# Fitting a minibinder to the strands of a Photorhabdus lectin

How does a small protein cover exposed hydrophobic side chains when charged groups lie right beside them? That was the problem posed by our target, a calcium-mediated lectin domain-containing protein from Photorhabdus. Its site mixed leucines, a valine and an isoleucine with aspartates and arginines. Hiding hydrocarbon from water generally pays, while burying a charge without a partner is costly.

Here is the target sequence: MEKVNDPCAPDKPSNCGGECGTNDTGKYCFQLPQSIRFDLTAYDNTGTHQQTVRVYIDDLLVDRLTRGGTDNVIGVKTYTSGTGKVCIEIVGDGKPCKLRYAYSPLDEKPGTVIIGAENGINNNYNNSMVVLNWPLL

And here is the starting minibinder, 74 residues long: LKKNKVKALLEVPDSFDSPFKKEIIENILKRGADKASFKGNILTIEFKSKKDIETIIFIFKQLGVKKVIVEELQ

This is the structural model for those sequences.
Amino acid sequence: MEKVNDPCAPDKPSNCGGECGTNDTGKYCFQLPQSIRFDLTAYDNTGTHQQTVRVYIDDLLVDRLTRGGTDNVIGVKTYTSGTGKVCIEIVGDGKPCKLRYAYSPLDEKPGTVIIGAENGINNNYNNSMVVLNWPLL
Amino acid sequence: LKKNKVKALLEVPDSFDSPFKKEIIENILKRGADKASFKGNILTIEFKSKKDIETIIFIFKQLGVKKVIVEELQ
């Protein structure tokens, strides 16, 4: 089956070459340019759930972000992309989240990935959020 | 045949707790390591292939791992 980029919403997708979709496995993998630095910001927007964000670079588990206090920002990090395969895994209360994502670039241009996560309560996909952007100057 | 076993010791951040260290070990073993373990904040890994361990060392170095020691075995 051949796939084209789908919009995350009913509106038609942009012609700028973005990708969006959903993922029920809790782990979303995407391609960055190789050997670049990128920022990651992670949020836990719950008051009571145990939200965890795991970061993989080239399938190597390199970080785990979880709430340490009362702030909903649970990580502000810089990573390098290795060969370019980056995966983000989001778990809520020990269970994989449903993910909604948008991935803007198709090549080495400046880009953004936004991931929203749903524990299954109200389907607004904001129990956790992860934002990546590159390049960094 | 040539055996290029390679062992590496890497010091991870003090913020890594014991459950996460276990996850790192499991992830590294799944990538084909012969051995992976922590003693305190020192991760020890062994691979049959220099190429596989070099990739891991490269990524951790770019993330600011404090100490890396590499030993070729045999």

Every structure and binding effect I describe was predicted by computation, and none was measured.

The binder met the site mainly through two helices. A script chose the substitutions, and each mutant was built from, and compared with, the best design so far, which I'll call the incumbent.

## Helix 1 and the loop before it

For D17H, the prediction was greatly weakened binding relative to the incumbent, our starting design. D17 sat in a binder loop and formed a salt bridge with target R64. With histidine there, the binder could not be placed reliably on the target. Histidine is mostly neutral, so losing the charge pair may have been responsible.

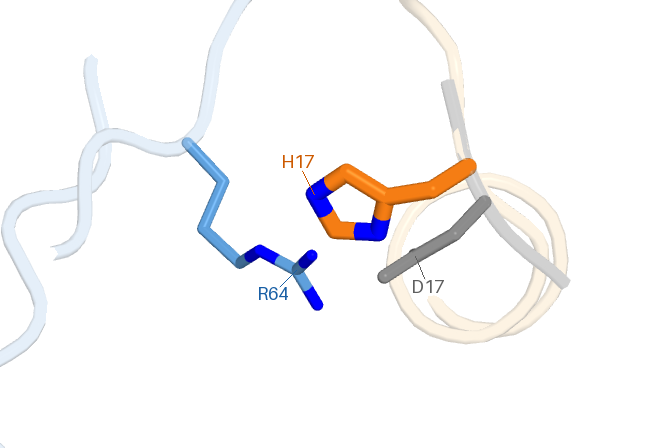
D17H is shown near target R64, with the mutant laid onto the earlier pose, the old side chain in gray, the new one in orange and the target in blue. Throughout, dashed lines are the polar contacts of just the one model drawn; only those that persist from model to model count as bonds in the text.

Under R31L, predicted binding to the target was better. The arginine, on binder helix 1, had hydrogen-bonded to the backbone of target D58 and touched target L60. Leucine gave up that bond and lay against target D59 and L60, while binder I28 also gained contact with L60. A snugger hydrophobic cover for that exposed leucine plausibly outweighed the lost bond. This mutant became the incumbent.

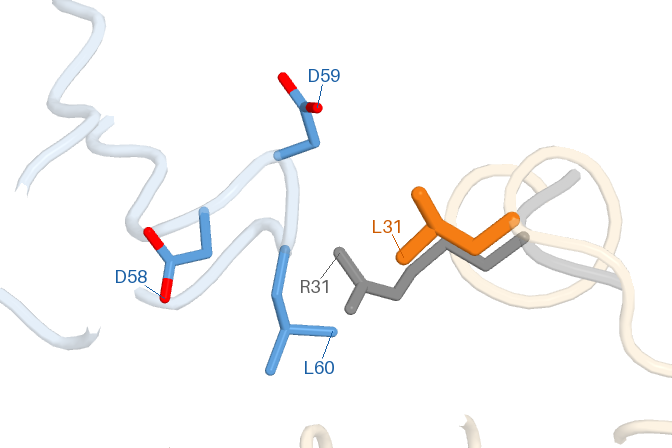
R31L is shown beside target D58, D59 and L60.

## Where the two helices met the strands

The binder with L31S and I59D was predicted to underperform the incumbent by a wide margin. Binder L31 had covered target D59 and L60, and I59, on helix 2, had rested against target I57, D58 and L60. No trustworthy arrangement emerged for the mutant. Both substitutions removed hydrocarbon, and the new aspartate may have repelled target D58, but we cannot divide the blame.

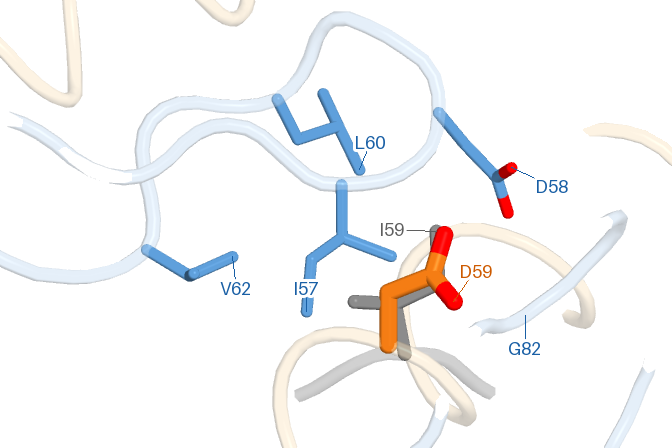
I59D is shown with target I57, D58, L60, V62 and G82.

With F20D, the computed verdict was a large weakening relative to the incumbent. The phenylalanine on helix 1 had lain across target L61, D63 and R64, whereas aspartate kept no lasting contact. Binder D17 also lost its salt bridge, and binder L63 lost touch with target Y79. You might expect an acid to suit the nearby arginine, but this spot apparently needed nonpolar bulk.

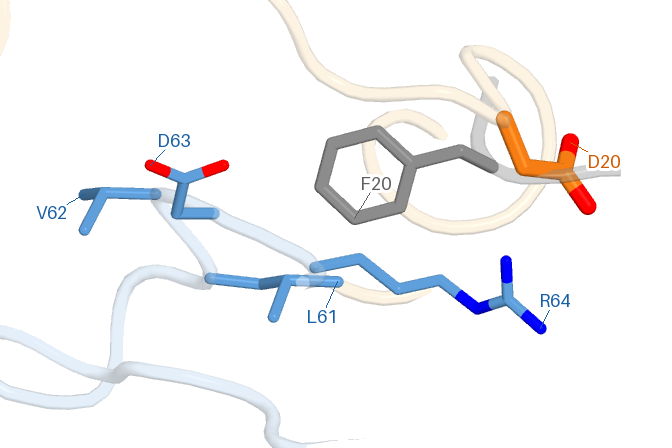
F20D is shown alongside target L61, V62, D63 and R64.

Under I59Y, modelled binding was far worse. Tyrosine kept the isoleucine's neighbours, reached target V62 and G82, and hydrogen-bonded to target D58 and the G82 backbone. But look at what happened elsewhere: binder I28, Q62 and L63 lost their packing against target L60, T80 and Y79, respectively. My reading is that the large ring made its own contacts at the expense of the overall fit.

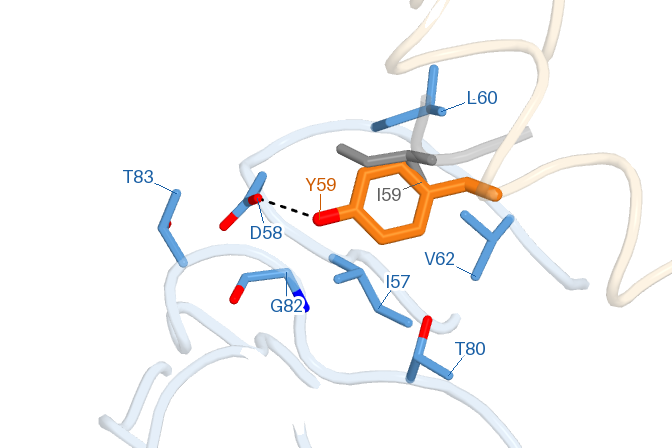
I59Y is shown among target residues including I57, D58, L60, V62 and G82.

The binder with I56M was predicted to fall short of the incumbent. Both the old and new side chains touched target L60 from helix 2, but binder I28 no longer did so in the mutant. Flexible methionine may have supported the cluster around that leucine less well than the stiffer, branched isoleucine.

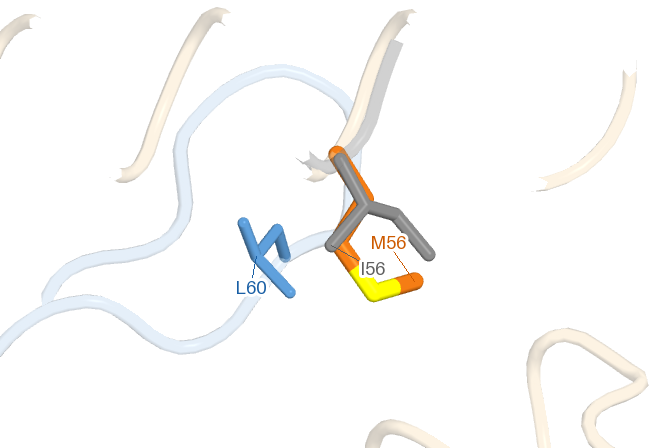
I56M is shown next to target L60.

For Q62W, the computed call was weaker binding than the incumbent's. The glutamine on helix 2 had leaned against target T80. Tryptophan kept that contact and added target R37, so the contacts alone did not explain the loss. Perhaps a bulky aromatic ring was a poor match for these polar surroundings.

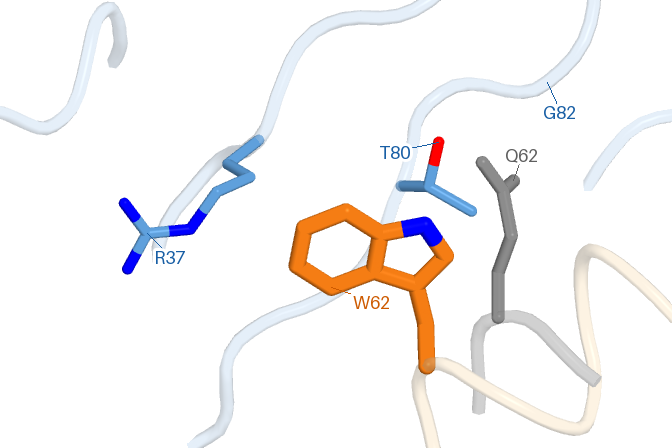
Q62W is shown with target R37, T80 and G82.

Under E23H and L63V together, binding was expected to be much worse. Binder E23, on helix 1, had formed a salt bridge with target R54, and binder L63, on helix 2, had nestled against target V62 and Y79. The mutant's position on the target was uncertain. Histidine removed a negative charge and valine shortened a hydrophobic side chain, and either could have mattered.

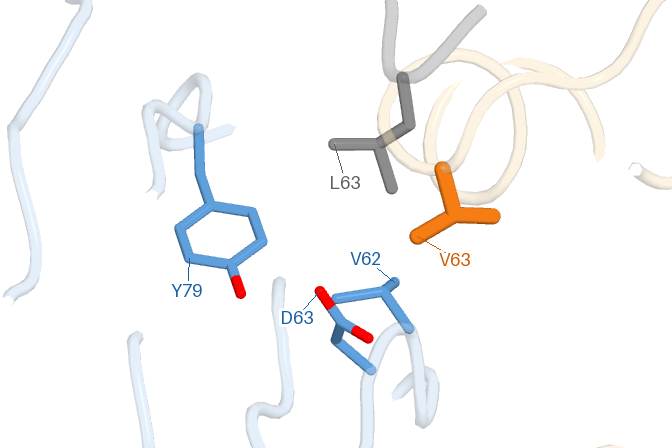
L63V is shown near target V62, D63 and Y79, with the mutant laid onto the earlier pose.

The binder with F20L and I59V was predicted to outbind the incumbent by a large margin. Each smaller residue kept its predecessor's partners: target L61, D63 and R64 for binder L20, and target I57, D58 and L60 for binder V59. Around them, binder I24 reached target L61, binder T55 reached target D58, and binder F58 reached target T83.

Trimming bulk while staying hydrophobic may have let the helices settle more closely, though neither substitution was tested alone. Notice also that the salt bridge from binder D17 to target R64 disappeared, so it was dispensable in this setting. Both substitutions were carried forward with R31L in the new incumbent.

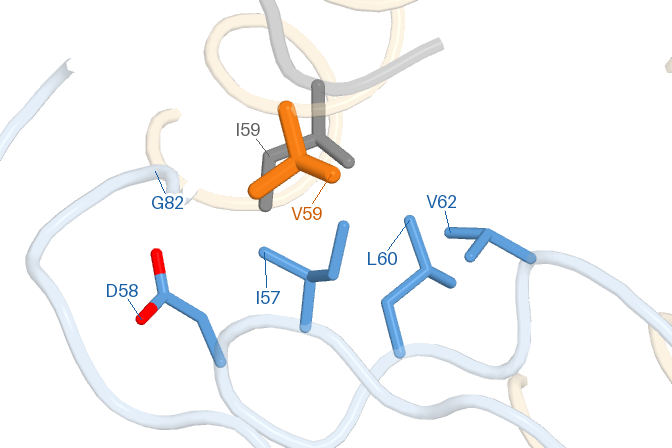
I59V is shown with target I57, D58, L60, V62 and G82.

## Around the target's arginines

For P19E, predicted binding was essentially unchanged relative to the incumbent, which stayed in place. The proline on helix 1 had touched target R64, and glutamate did the same without forming a salt bridge. Simply putting opposite charges near each other brought no evident gain.

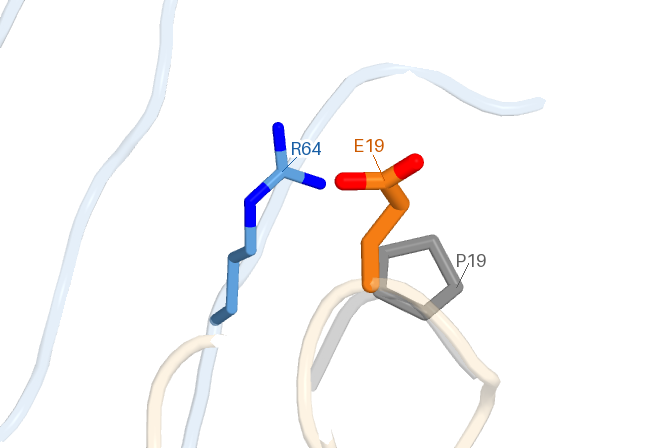
P19E is shown beside target R64.

Under E23R and L63F, computed binding was far worse. In this incumbent, binder E23 paired with both R54 and R64 of the target, and binder L63 still met target V62 and Y79. The mutant gave no dependable complex. Reversing the charge probably brought repulsion from those arginines, and phenylalanine may have crowded the leucine's niche, but the effects were not separated.

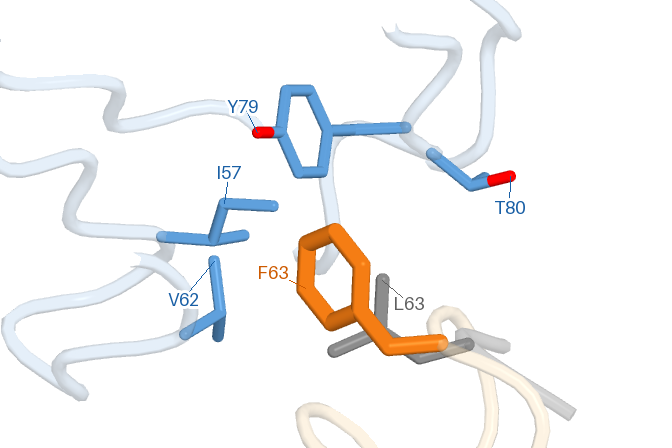
L63F is shown near target I57, V62, Y79 and T80, with the mutant laid onto the earlier pose.

The binder with P19E and E23V was predicted to trail far behind the incumbent. Binder P19 had contacted target R64, and E23 had bridged to target R54 and R64, but the mutant could not be docked with any certainty. Because P19E alone had made little difference, suspicion fell on E23V. The likely cause was the missing carboxylate, which a glutamate one helical turn away seemingly could not replace.

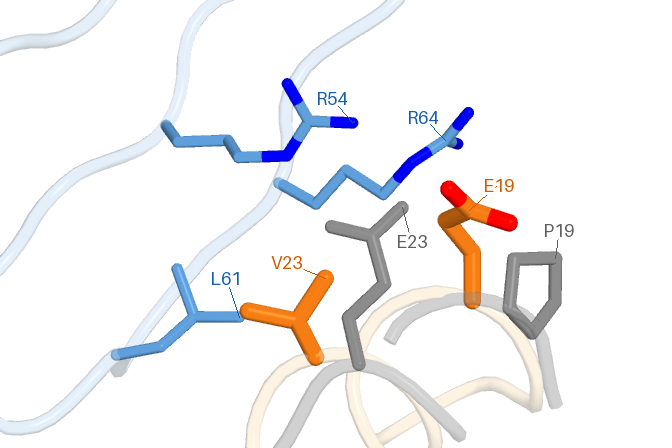
E23V and P19E are shown near target R54, L61 and R64, with the mutant laid onto the earlier pose.

## Outside the contact surface

With K2S, the computed call was about the same binding as the incumbent's. Neither lysine nor serine made a persistent target contact from this loop near the binder's amino terminus, which probably explains the indifference. The substitution was not kept.

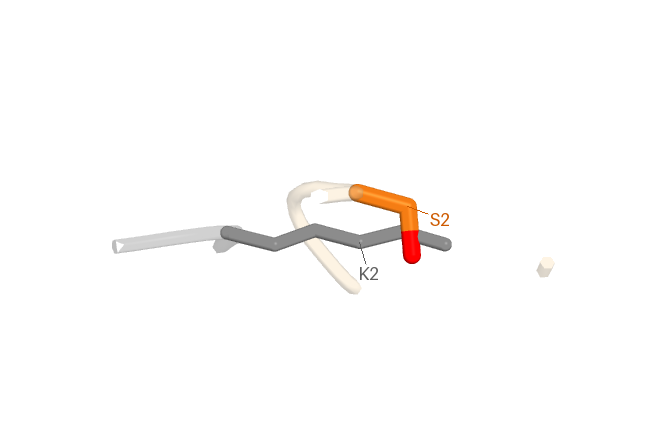
K2S is shown with no target residue close enough to be drawn.

## Polar groups along the target's loops and strands

Under Q62K, predicted binding was much worse. By now, binder Q62 hydrogen-bonded to target S35 and the backbone of target G82, besides resting against T80. Lysine retained only the T80 contact, and binder T55 and F58 came away from target D58 and T83. An amide can both donate and accept hydrogen bonds, whereas lysine's charged tip only donates, which may be why it could not stand in.

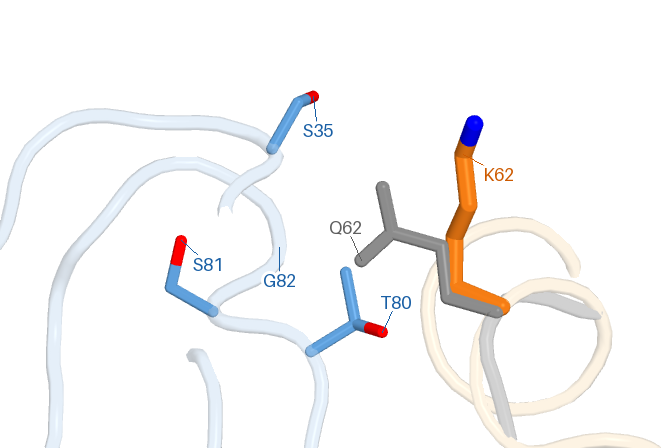
Q62K is shown with target S35, T80, S81 and G82.

The binder with Q62M was expected to underperform the incumbent severely. Methionine touched the same target residues as glutamine, S35, T80 and G82, but without the hydrogen bonds. Since the two side chains are similar in size, this suggested that filling the space was insufficient and that the amide itself mattered.

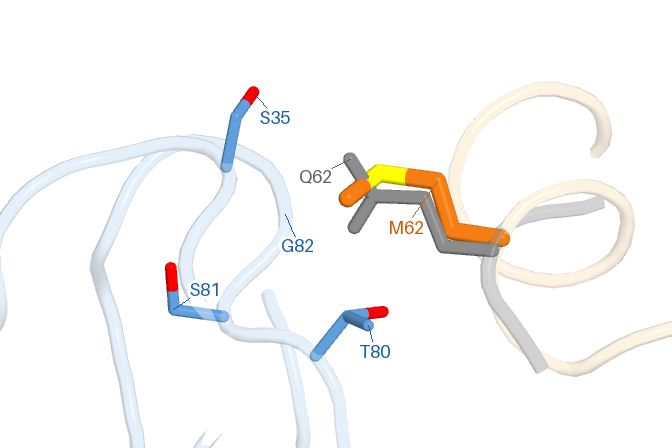
Q62M is shown beside target S35, T80, S81 and G82.

For N27T, the prediction was sharply weakened binding relative to the incumbent. From helix 1, the asparagine had hydrogen-bonded to the backbone of target D59 and L61 while lying against L60 and L61. With threonine, no convincing binding mode was found. Its shorter, branched side chain probably could not span the same backbone groups.

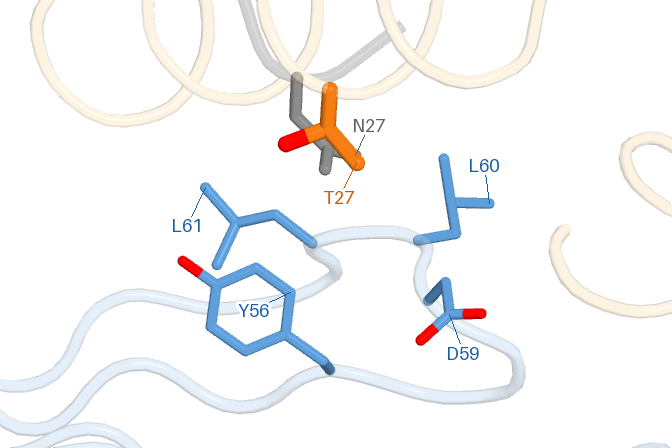
N27T is shown with target Y56, D59, L60 and L61.

## The interface as a whole

The best design overall carried F20L, R31L and I59V. It was predicted to bind far better than the start, with a confidently modelled interface.

Here is its sequence: LKKNKVKALLEVPDSFDSPLKKEIIENILKLGADKASFKGNILTIEFKSKKDIETIIFVFKQLGVKKVIVEELQ

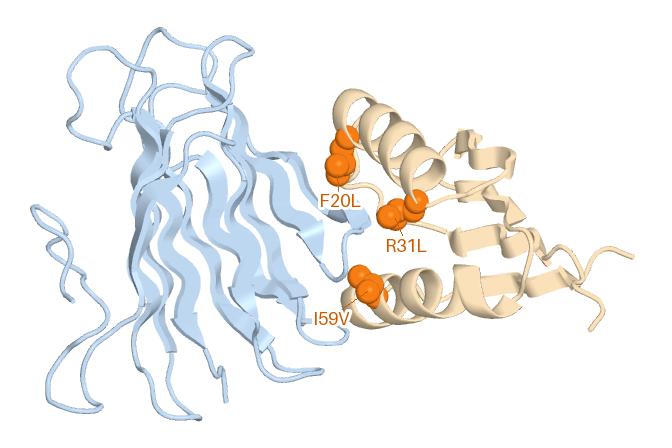
The whole final complex is shown with the target in pale blue, the binder in pale orange and the side chains that differ from the start as orange spheres.

So what did this target want? The predictions favored a hydrophobic collar around target L60, built from binder I28, L31, I56, V59 and F60. Beside it, binder L20 and I24 covered target L61, and binder L63 met target V62 and Y79. Modest aliphatic side chains did best at binder positions 20 and 59, at least as a pair.

They also favored precisely placed polar groups on the binder: an acid at position 23 for target R54 and R64, asparagine at 27 for the target backbone, and glutamine at 62 for target S35 and G82. The case for position 23 rested on double mutants, and position 63 was never tested alone.

What the predictions discouraged was putting acids into the hydrophobic contacts, adding large rings at binder position 59 or 62, and replacing either of those amides. Extra contacts from a single side chain were a poor guide, and the favored design was one in which both helices fitted together against the site.